User: Here is the target, an HTH crp-type domain-containing protein from Lactobacillus, possibly just one domain of it: MISKIVTSIPVTYDTFHKPGLNMIQCLILQLINTYDDGIGTEVSNKVIANFFSISTRTVSRSISKLEKLKYISTIYDRNKAIRIIHVLEEE

And here is the starting antibody Fv: VH: EVQLQESGPSLVKPSQTLSLTCSVTGDLIIFRNWNWIRKFPGNKLEYMGYISFEGSTHYNPSLKSRISITRDTSKNQYYLQLNSVTTEDTATYYCARLNGRNGTSYWGQGTTLTVSS VL: DVLMTQTPLSLPVSLGDQASISCRSSQSLVDRRRTIQLEWYLQKPGQSPKLLIYKRHNLASGVPDRFSGSGSGTDFTLKISRVEAEDLGVYYCFQKSYEPLTFGAGTKLELK

A model of the two together, with the target as the first chain:
Amino acid sequence: MISKIVTSIPVTYDTFHKPGLNMIQCLILQLINTYDDGIGTEVSNKVIANFFSISTRTVSRSISKLEKLKYISTIYDRNKAIRIIHVLEEE
Amino acid sequence: EVQLQESGPSLVKPSQTLSLTCSVTGDLIIFRNWNWIRKFPGNKLEYMGYISFEGSTHYNPSLKSRISITRDTSKNQYYLQLNSVTTEDTATYYCARLNGRNGTSYWGQGTTLTVSS
Amino acid sequence: DVLMTQTPLSLPVSLGDQASISCRSSQSLVDRRRTIQLEWYLQKPGQSPKLLIYKRHNLASGVPDRFSGSGSGTDFTLKISRVEAEDLGVYYCFQKSYEPLTFGAGTKLELK
């Protein structure tokens, strides 16, 4: 008997066809989409790096690129010392 | 399939602590935000708070220092404590994983808790 | 806190009528740093709330297209083009744009 919970992200054609992004940046955006429940996600660079088996530097640069291109925004709650990432999607 | 189920006592005396458990199947609690919502007599809904995927807590200020949300990742459960209850805390309590992008929201069936002498 | 004001609080209808429910927020839900997070829920007696609409106009999974949502800023509307018996219950708007997350007081859709 096998019982397990599998952590995965869904991918489609659209996942990999985001203007201005390379493959890993598209995947990082998709992971943020998966974790953003409409109120933003606190997912850390360490968690993202571990998920994709990449360096935290690569994640940090990818987050900066996603924000520069307006795919996401980051909000820092100084009282809780947390980063909240919001996906920016035009309808 | 993701399922949530509330459990706990149905009656608590005033000034005591209300304690509820949400058991989650079909998902790991460490990857999402996990919420508590309650419905009062008269059908008013109140959002109470959540525990984030990183373990941080976010509470409705109306509940202030009375509320505590915790989790046990080994049991795949998260918990609500509400201190110093009054009859105004009588409600149906729901645990929930709210919708993100796929148009699905997962709620427990709710548990009615009465605060009475 | 963002106050969500629903009107009407009670909406008597006949089956087949069009119904319209309004929700007004005390501050704009538009912010350049986040998407508008306005949802509509239906709760029937003895059931948990069921998501109908998310991000102000997207139909939730399994929701028929006689439901529609619209609005922006502070004014949001849920419409039902032809009310059916299974549509009866209490409708709530819910904003997730700003903490604390807040619900409207509810609109009871009931038969005349």
């Amino acid at each position: 008997m096998i019982s397990k919970i599998v952590t995965s992200i869904p991918v489609t054609y659209d996942t990999f066809h985001k203007p201005g992004l390379n493959m890993i940046q598209c995947l990082i955006l998709q992971l943020i989409n998966t974790y953003d429940d409409g109120i933003g996600t606190e997912v850390s660079n360490k968690v993202i790096a571990n998920f994709f088996s990449i360096s935290t530097r690569t994640v940090s640069r990818s987050i900066s690129k996603l924000e520069k291109l307006k795919y996401i925004s980051t909000i820092y709650d100084r009282n809780k010392a947390i980063r909240i990432i919001h996906v920016l999607e035009e309808e | 399939e993701v399922q949530l189920q509330e459990s706990g006592p149905s009656l608590v005396k005033p000034s005591q602590t209300l304690s509820l458990t949400c058991s989650v199947t079909g998902d790991l609690i460490i990857f999402r935000n996990w919420n508590w919502i309650r419905k009062f007599p008269g059908n008013k809904l109140e959002y109470m708070g959540y525990i984030s995927f990183e373990g941080s807590t976010h509470y409705n200020p109306s509940l202030k220092s009375r509320i505590s949300i915790t989790r046990d990742t080994s049991k795949n459960q998260y918990y609500l404590q509400l201190n110093s209850v009054t009859t105004e805390d009588t409600a149906t309590y729901y645990c929930a994983r709210l919708n993100g992008r796929n148009g699905t929201s997962y709620w427990g069936q709710g548990t009615t808790l009465t605060v009475s002498s | 806190d963002v106050l969500m004001t629903q009107t009407p609080l009670s909406l008597p209808v006949s089956l087949g009528d069009q119904a319209s429910i309004s929700c007004r927020s005390s501050q704009s839900l538009v912010d350049r740093r986040r998407t508008i997070q306005l949802e509509w829920y239906l709760q029937k007696p003895g059931q948990s709330p069921k998501l109908l609409i998310y991000k102000r106009h997207n139909l939730a999974s399994g929701v028929p297209d006689r439901f529609s949502g619209s609005g922006s800023g502070t004014d949001f509307t849920l419409k039902i083009s032809r009310v059916e018996a299974e549509d009866l219950g209490v409708y709530y708007c819910f904003q997730k744009s700003y903490e604390p997350l807040t619900f409207g007081a509810g609109t009871k859709l009931e038969l005349k």

Where does the antibody sit?

Advisor: Its heavy-chain loops cover the target's Y35, the loop from D37 to S44, and V47, while its light-chain loops reach the target's D37 to I39, S73, I75 and H86 to E89. Numbering is sequential along each chain. All structures here are computed, and every effect on binding comes from a calculation, not an experiment. Each design is compared with the baseline, the best one so far.

User: What does heavy-chain S52→K do?

Advisor: It is strongly disfavored by the calculation. The serine hydrogen-bonds to the target's E42 and rests against it, whereas the lysine design has no reliable placement. Lysine complements glutamate in charge, but is probably too long for this spot.

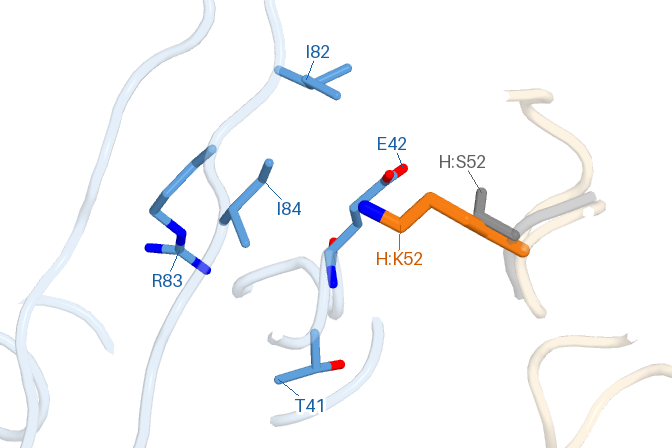
Heavy-chain S52→K laid onto the baseline pose near target T41, E42 and I82, with the old side chain gray, the new one orange and target residues blue. Dashes in these pictures mark polar contacts in a single prediction; the text counts only contacts that most of the models share.

User: And heavy-chain E54→K?

Advisor: A large predicted loss. The glutamate lies against the target's E42 and hydrogen-bonds to the backbone of S44. With lysine, the complex cannot be modelled confidently. Removing a like-charge pairing looks attractive, but the glutamate's fit may matter more.

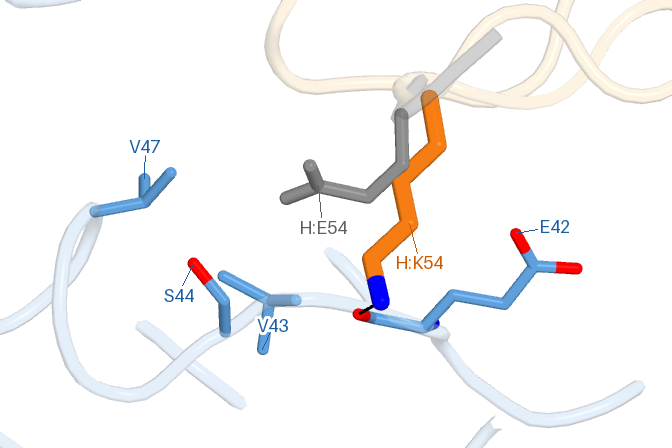
Heavy-chain E54→K beside target E42, V43, S44 and V47.

User: How does heavy-chain L98→F fare?

Advisor: It comes out ahead in the prediction and becomes the baseline. Leucine only grazes the target's D37, while phenylalanine packs against the target's I39. The added hydrophobic contact plausibly outweighs the loss of a hydrogen bond from heavy-chain R32 to the target's T34 backbone.

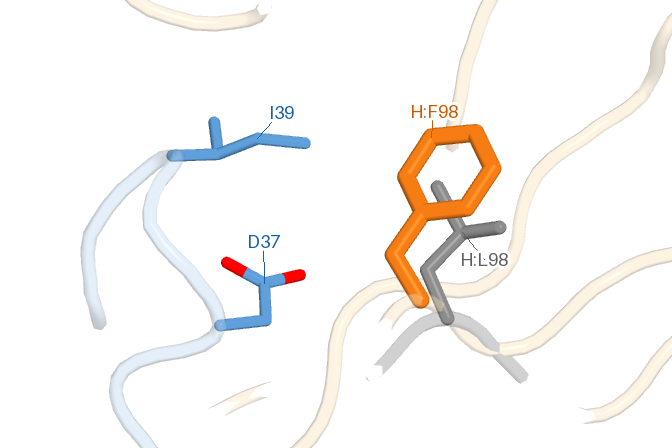
Heavy-chain L98→F with target D37 and I39.

User: What about heavy-chain S52→H/S56→T with light-chain L101→F?

Advisor: This design falls far behind in the prediction. In the baseline, both serines hydrogen-bond to the target's E42, and the leucine touches its I39. The mutant has no dependable pose. All three side chains grow, so crowding is possible, but no single mutation can be blamed.

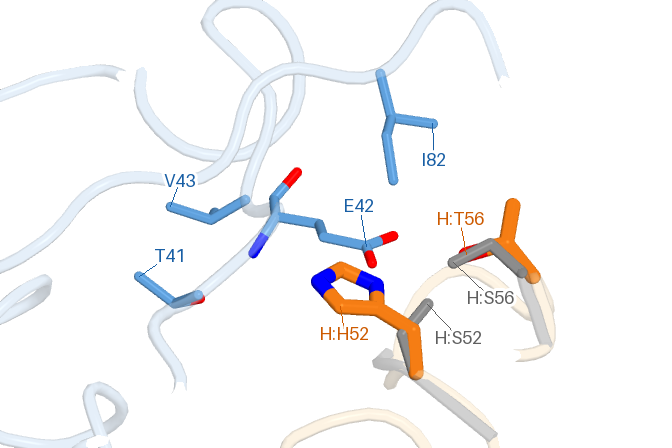
Heavy-chain S52→H/S56→T laid onto the baseline pose near target T41, E42, V43 and I82.

User: Heavy-chain L28→S/E54→F with light-chain R33→G?

Advisor: The calculation strongly disfavors it. Heavy-chain position 28 has no stable contact with either residue, and heavy-chain F54 lies against the target's E42 and V43. Light-chain R33 has a backbone hydrogen bond to the target's S73 and packs against I75; glycine gives up both and merely brushes L88. That may contribute, though the effects are not separable.

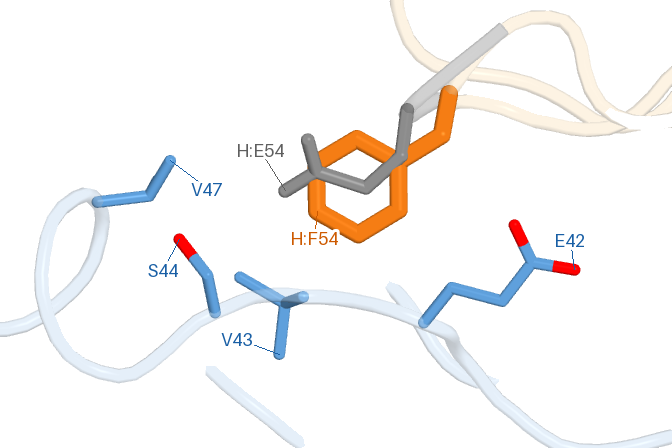
Heavy-chain E54→F beside target E42, V43, S44 and V47.

User: What happens with heavy-chain R32→Y?

Advisor: The prediction is essentially unchanged, so the baseline keeps arginine. Both residues lean on the target's Y35, suggesting that this contact needs side-chain surface more than positive charge.

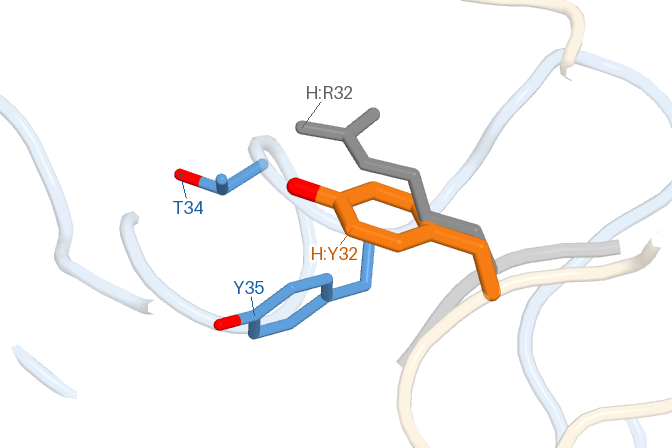
Heavy-chain R32→Y with target T34 and Y35.

User: And heavy-chain E54→Q/S56→K with light-chain R33→L?

Advisor: Together they bring a large predicted loss. Heavy-chain Q54 adds hydrogen bonding to the target's E42, but heavy-chain K56 loses the serine's bond to that glutamate. Light-chain L33 leaves the target's S73 and I75 for H86, and heavy-chain F98 comes off the target's I39. The new bonding apparently cannot offset these scattered losses.

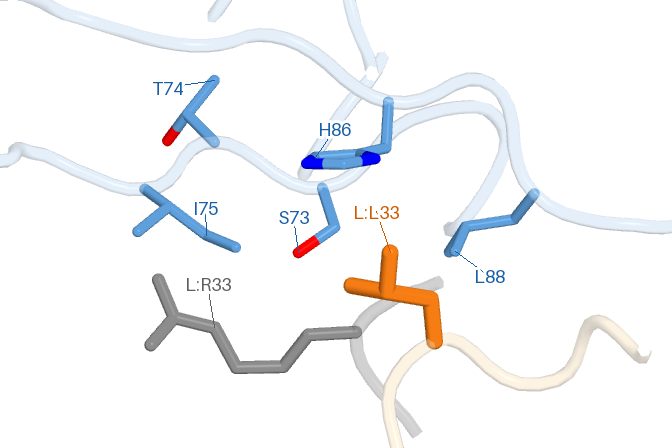
Light-chain R33→L near target S73, I75, H86 and L88.

User: Heavy-chain F31→Y adds only a hydroxyl. What follows?

Advisor: It comes out far behind in the prediction. The baseline phenylalanine nestles against the target's Y35, V43 and V47. Tyrosine keeps Y35 and touches I5, but leaves both valines. A hydroxyl is costly to bury without a partner, which may explain the shift from this hydrophobic patch.

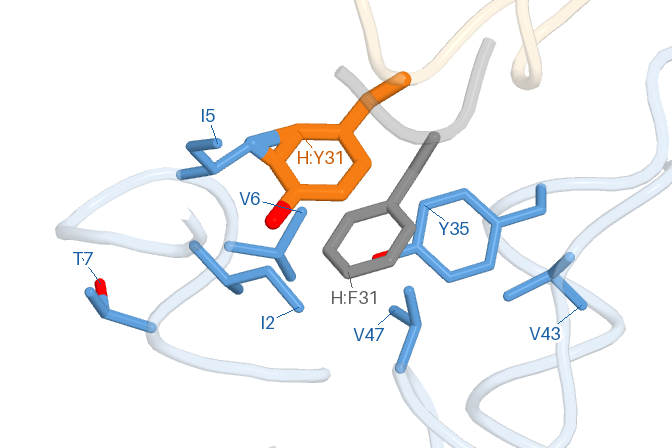
Heavy-chain F31→Y among target I5, Y35, V43 and V47.

User: What about heavy-chain R101→N?

Advisor: The calculation finds little difference, and the baseline stands. Arginine hydrogen-bonds to the target's N33 and to the backbone of E89. Asparagine loses E89 but bonds to both the side chain and backbone of the target's N33, perhaps an even trade.

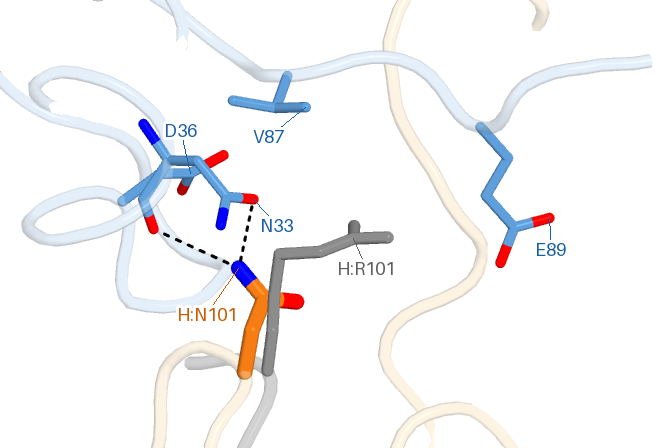
Heavy-chain R101→N near target N33, D36 and E89.

User: Heavy-chain F31→Y/S52→T with light-chain L101→Y?

Advisor: This is strongly disfavored by the calculation. The original residues meet the target's Y35 patch, E42 and I39, respectively, and the mutant cannot be placed with confidence. Heavy-chain F31→Y is already costly alone, so this says little about the other mutations individually.

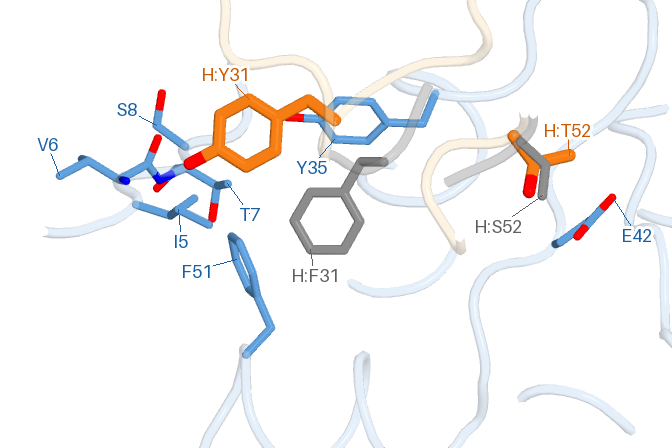
Heavy-chain F31→Y/S52→T laid onto the baseline pose near target T7, Y35 and E42.

User: How about heavy-chain G100→A?

Advisor: It finishes about level in the prediction and is not kept. Glycine skims the target's D36 and D37, and alanine also skims its N33 and T34. There seems to be room for a methyl group, but little for it to grip.

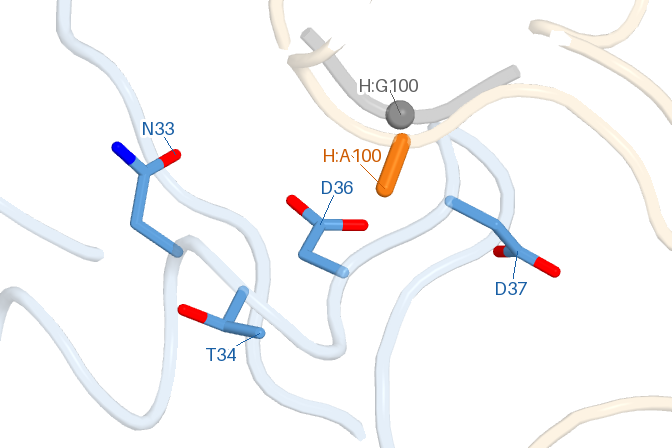
Heavy-chain G100→A near target N33, T34, D36 and D37.

User: And heavy-chain R101→K?

Advisor: There is no clear predicted gain or loss, so arginine stays. Lysine still rests on the target's N33 but lacks the hydrogen bonds to N33 and E89, while heavy-chain R32 regains its bond to the target's T34 backbone. As with asparagine, the arginine's particular bonds appear dispensable.

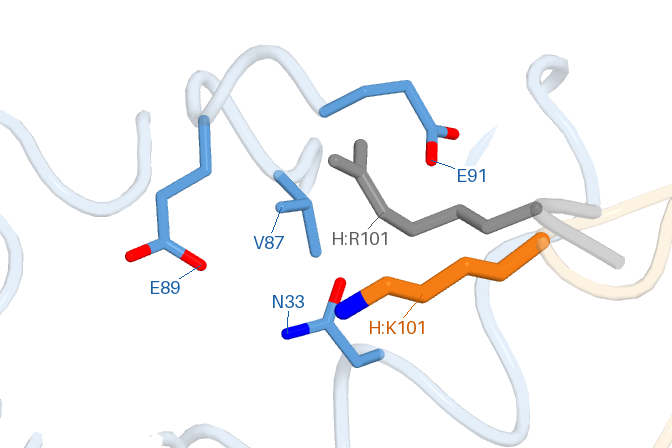
Heavy-chain R101→K near target N33, E89 and E91.

User: What does heavy-chain Y50→A do alongside light-chain R32→E/R34→S?

Advisor: The predicted loss is large. Alanine loses the tyrosine's contact with the target's I39, and heavy-chain F98 loses it too. Light-chain E32 drops a faint contact with the target's L88, light-chain S34 no longer packs against the target's H86, and light-chain T35 comes off L88. Both patches lose coverage, and either could be responsible.

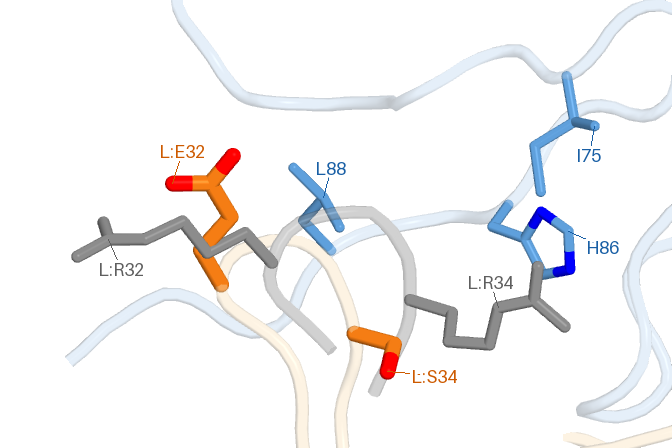
Light-chain R32→E/R34→S near target I75, H86 and L88.

User: What about light-chain L101→F by itself?

Advisor: It is disfavored by the calculation. Both side chains pack against the target's I39, and the design even gains hydrogen bonds elsewhere, though heavy-chain R32 leaves the target's Y35. The contacts do not clearly explain the result; the ring may simply fit less well.

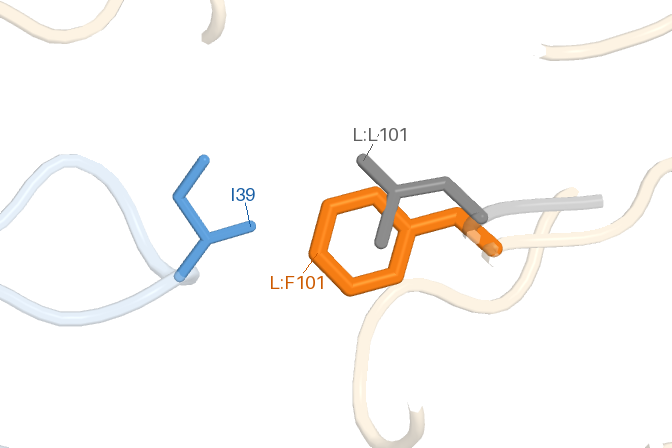
Light-chain L101→F with target I39.

User: Heavy-chain F98→E with light-chain R33→S/E99→W?

Advisor: The prediction puts it far behind. Heavy-chain E98 loses the target's I39 and sits near its D37, a like charge. Light-chain S33 abandons the target's S73 and I75, and light-chain W99 makes no lasting contact where glutamate grazes the target's I39. Heavy-chain F31 also leaves the target's Y35 and V47. Lost hydrophobic packing is a plausible cause, though no mutation is isolated.

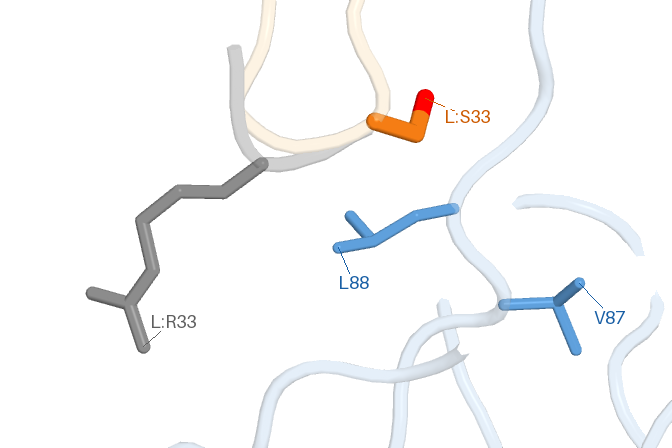
Light-chain R33→S near target V87 and L88, with the baseline binder laid onto the new pose.

User: And heavy-chain E54→N?

Advisor: That is a predicted loss. The shorter asparagine hydrogen-bonds to the backbone of the target's E42 but no longer packs against that residue, and heavy-chain F31 loses the target's V47. The new bond seems a poor exchange for the glutamate's fit.

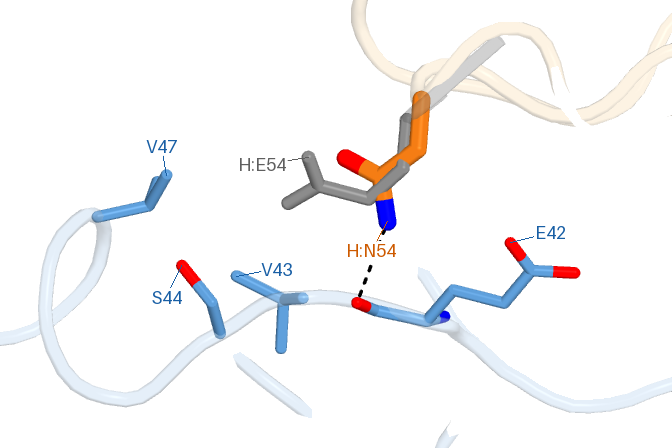
Heavy-chain E54→N beside target E42, V43, S44 and V47.

User: What about heavy-chain Y50→G/T57→L/R101→T?

Advisor: The calculation disfavors it by a wide margin. Glycine loses the target's I39, leucine turns a glancing contact with the target's K80 into a backbone hydrogen bond, and threonine only brushes the target's N33 and E89. Since heavy-chain position 101 tolerates other replacements, removing the tyrosine is a likely contributor, though it is not tested alone.

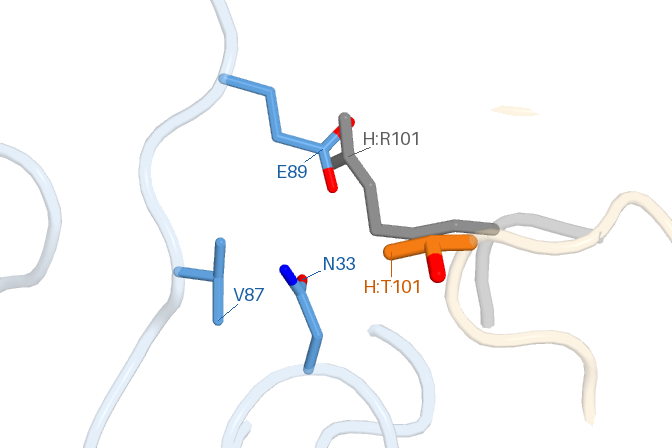
Heavy-chain R101→T near target N33, V87 and E89.

User: And heavy-chain L28→S/S56→T/N102→K?

Advisor: This design is favored by the calculation and becomes the baseline. Threonine keeps the serine's hydrogen bond to the target's E42 and adds packing against its K80 and I82, plausibly through the extra methyl. Heavy-chain S28 now meets the target's I5, and heavy-chain K102 lightly touches the target's P10, where neither predecessor holds a contact. Heavy-chain E54 also regains its bond to the target's S44 backbone. Credit belongs to the set, particularly as L28→S and S56→T each also appear in a losing combination.

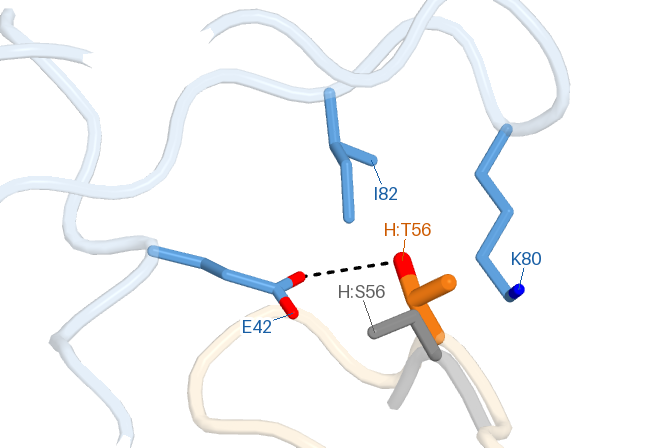
Heavy-chain S56→T with target E42, K80 and I82.

User: Which design is best overall?

Advisor: The one carrying heavy-chain L28→S/S56→T/L98→F/N102→K, with the light chain unchanged. It comes out far ahead of the start in the prediction, with a confidently modelled interface, although whether it really binds is unknown.

Its sequence is: VH: EVQLQESGPSLVKPSQTLSLTCSVTGDSIIFRNWNWIRKFPGNKLEYMGYISFEGTTHYNPSLKSRISITRDTSKNQYYLQLNSVTTEDTATYYCARFNGRKGTSYWGQGTTLTVSS VL: DVLMTQTPLSLPVSLGDQASISCRSSQSLVDRRRTIQLEWYLQKPGQSPKLLIYKRHNLASGVPDRFSGSGSGTDFTLKISRVEAEDLGVYYCFQKSYEPLTFGAGTKLELK

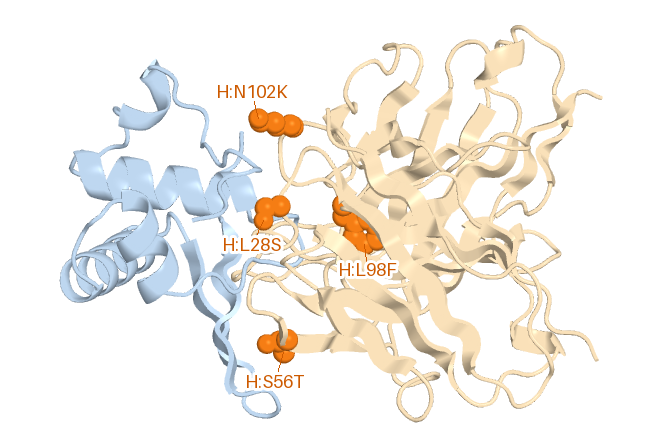
The final complex, with the target pale blue, the binder pale orange and side chains that differ from the start as orange spheres.

User: So what does this target want from a binder?

Advisor: The predictions favor small hydroxyl side chains around the target's E42: serine at heavy-chain 52 and threonine or serine at heavy-chain 56, with heavy-chain H58 adding a hydrogen bond. Heavy-chain E54 is preferred beside the target's E42 and S44, despite its charge.

They also favor hydrophobic cover on two patches. The target's I39 is met by heavy-chain Y50 and F98 and light-chain L101, while its Y35, V43 and V47 are covered by heavy-chain F31 and F53. Nearby, heavy-chain N33 and light-chain K96 supply hydrogen bonds to the target's D37. Light-chain R33, R34 and T35 hold the target's I75, H86 and L88, although R33 and R34 are changed only in combinations. Heavy-chain positions 32, 100 and 101 tolerate the single mutations tried, without predicted gain.

On these predictions, avoid lysine at heavy-chain 52 or 54 despite the acidic neighbor, asparagine at heavy-chain 54, tyrosine at heavy-chain 31 and a ring at light-chain 101. Be wary of enlarging heavy-chain S52 at all, or of removing the aromatic cover from the target's I39.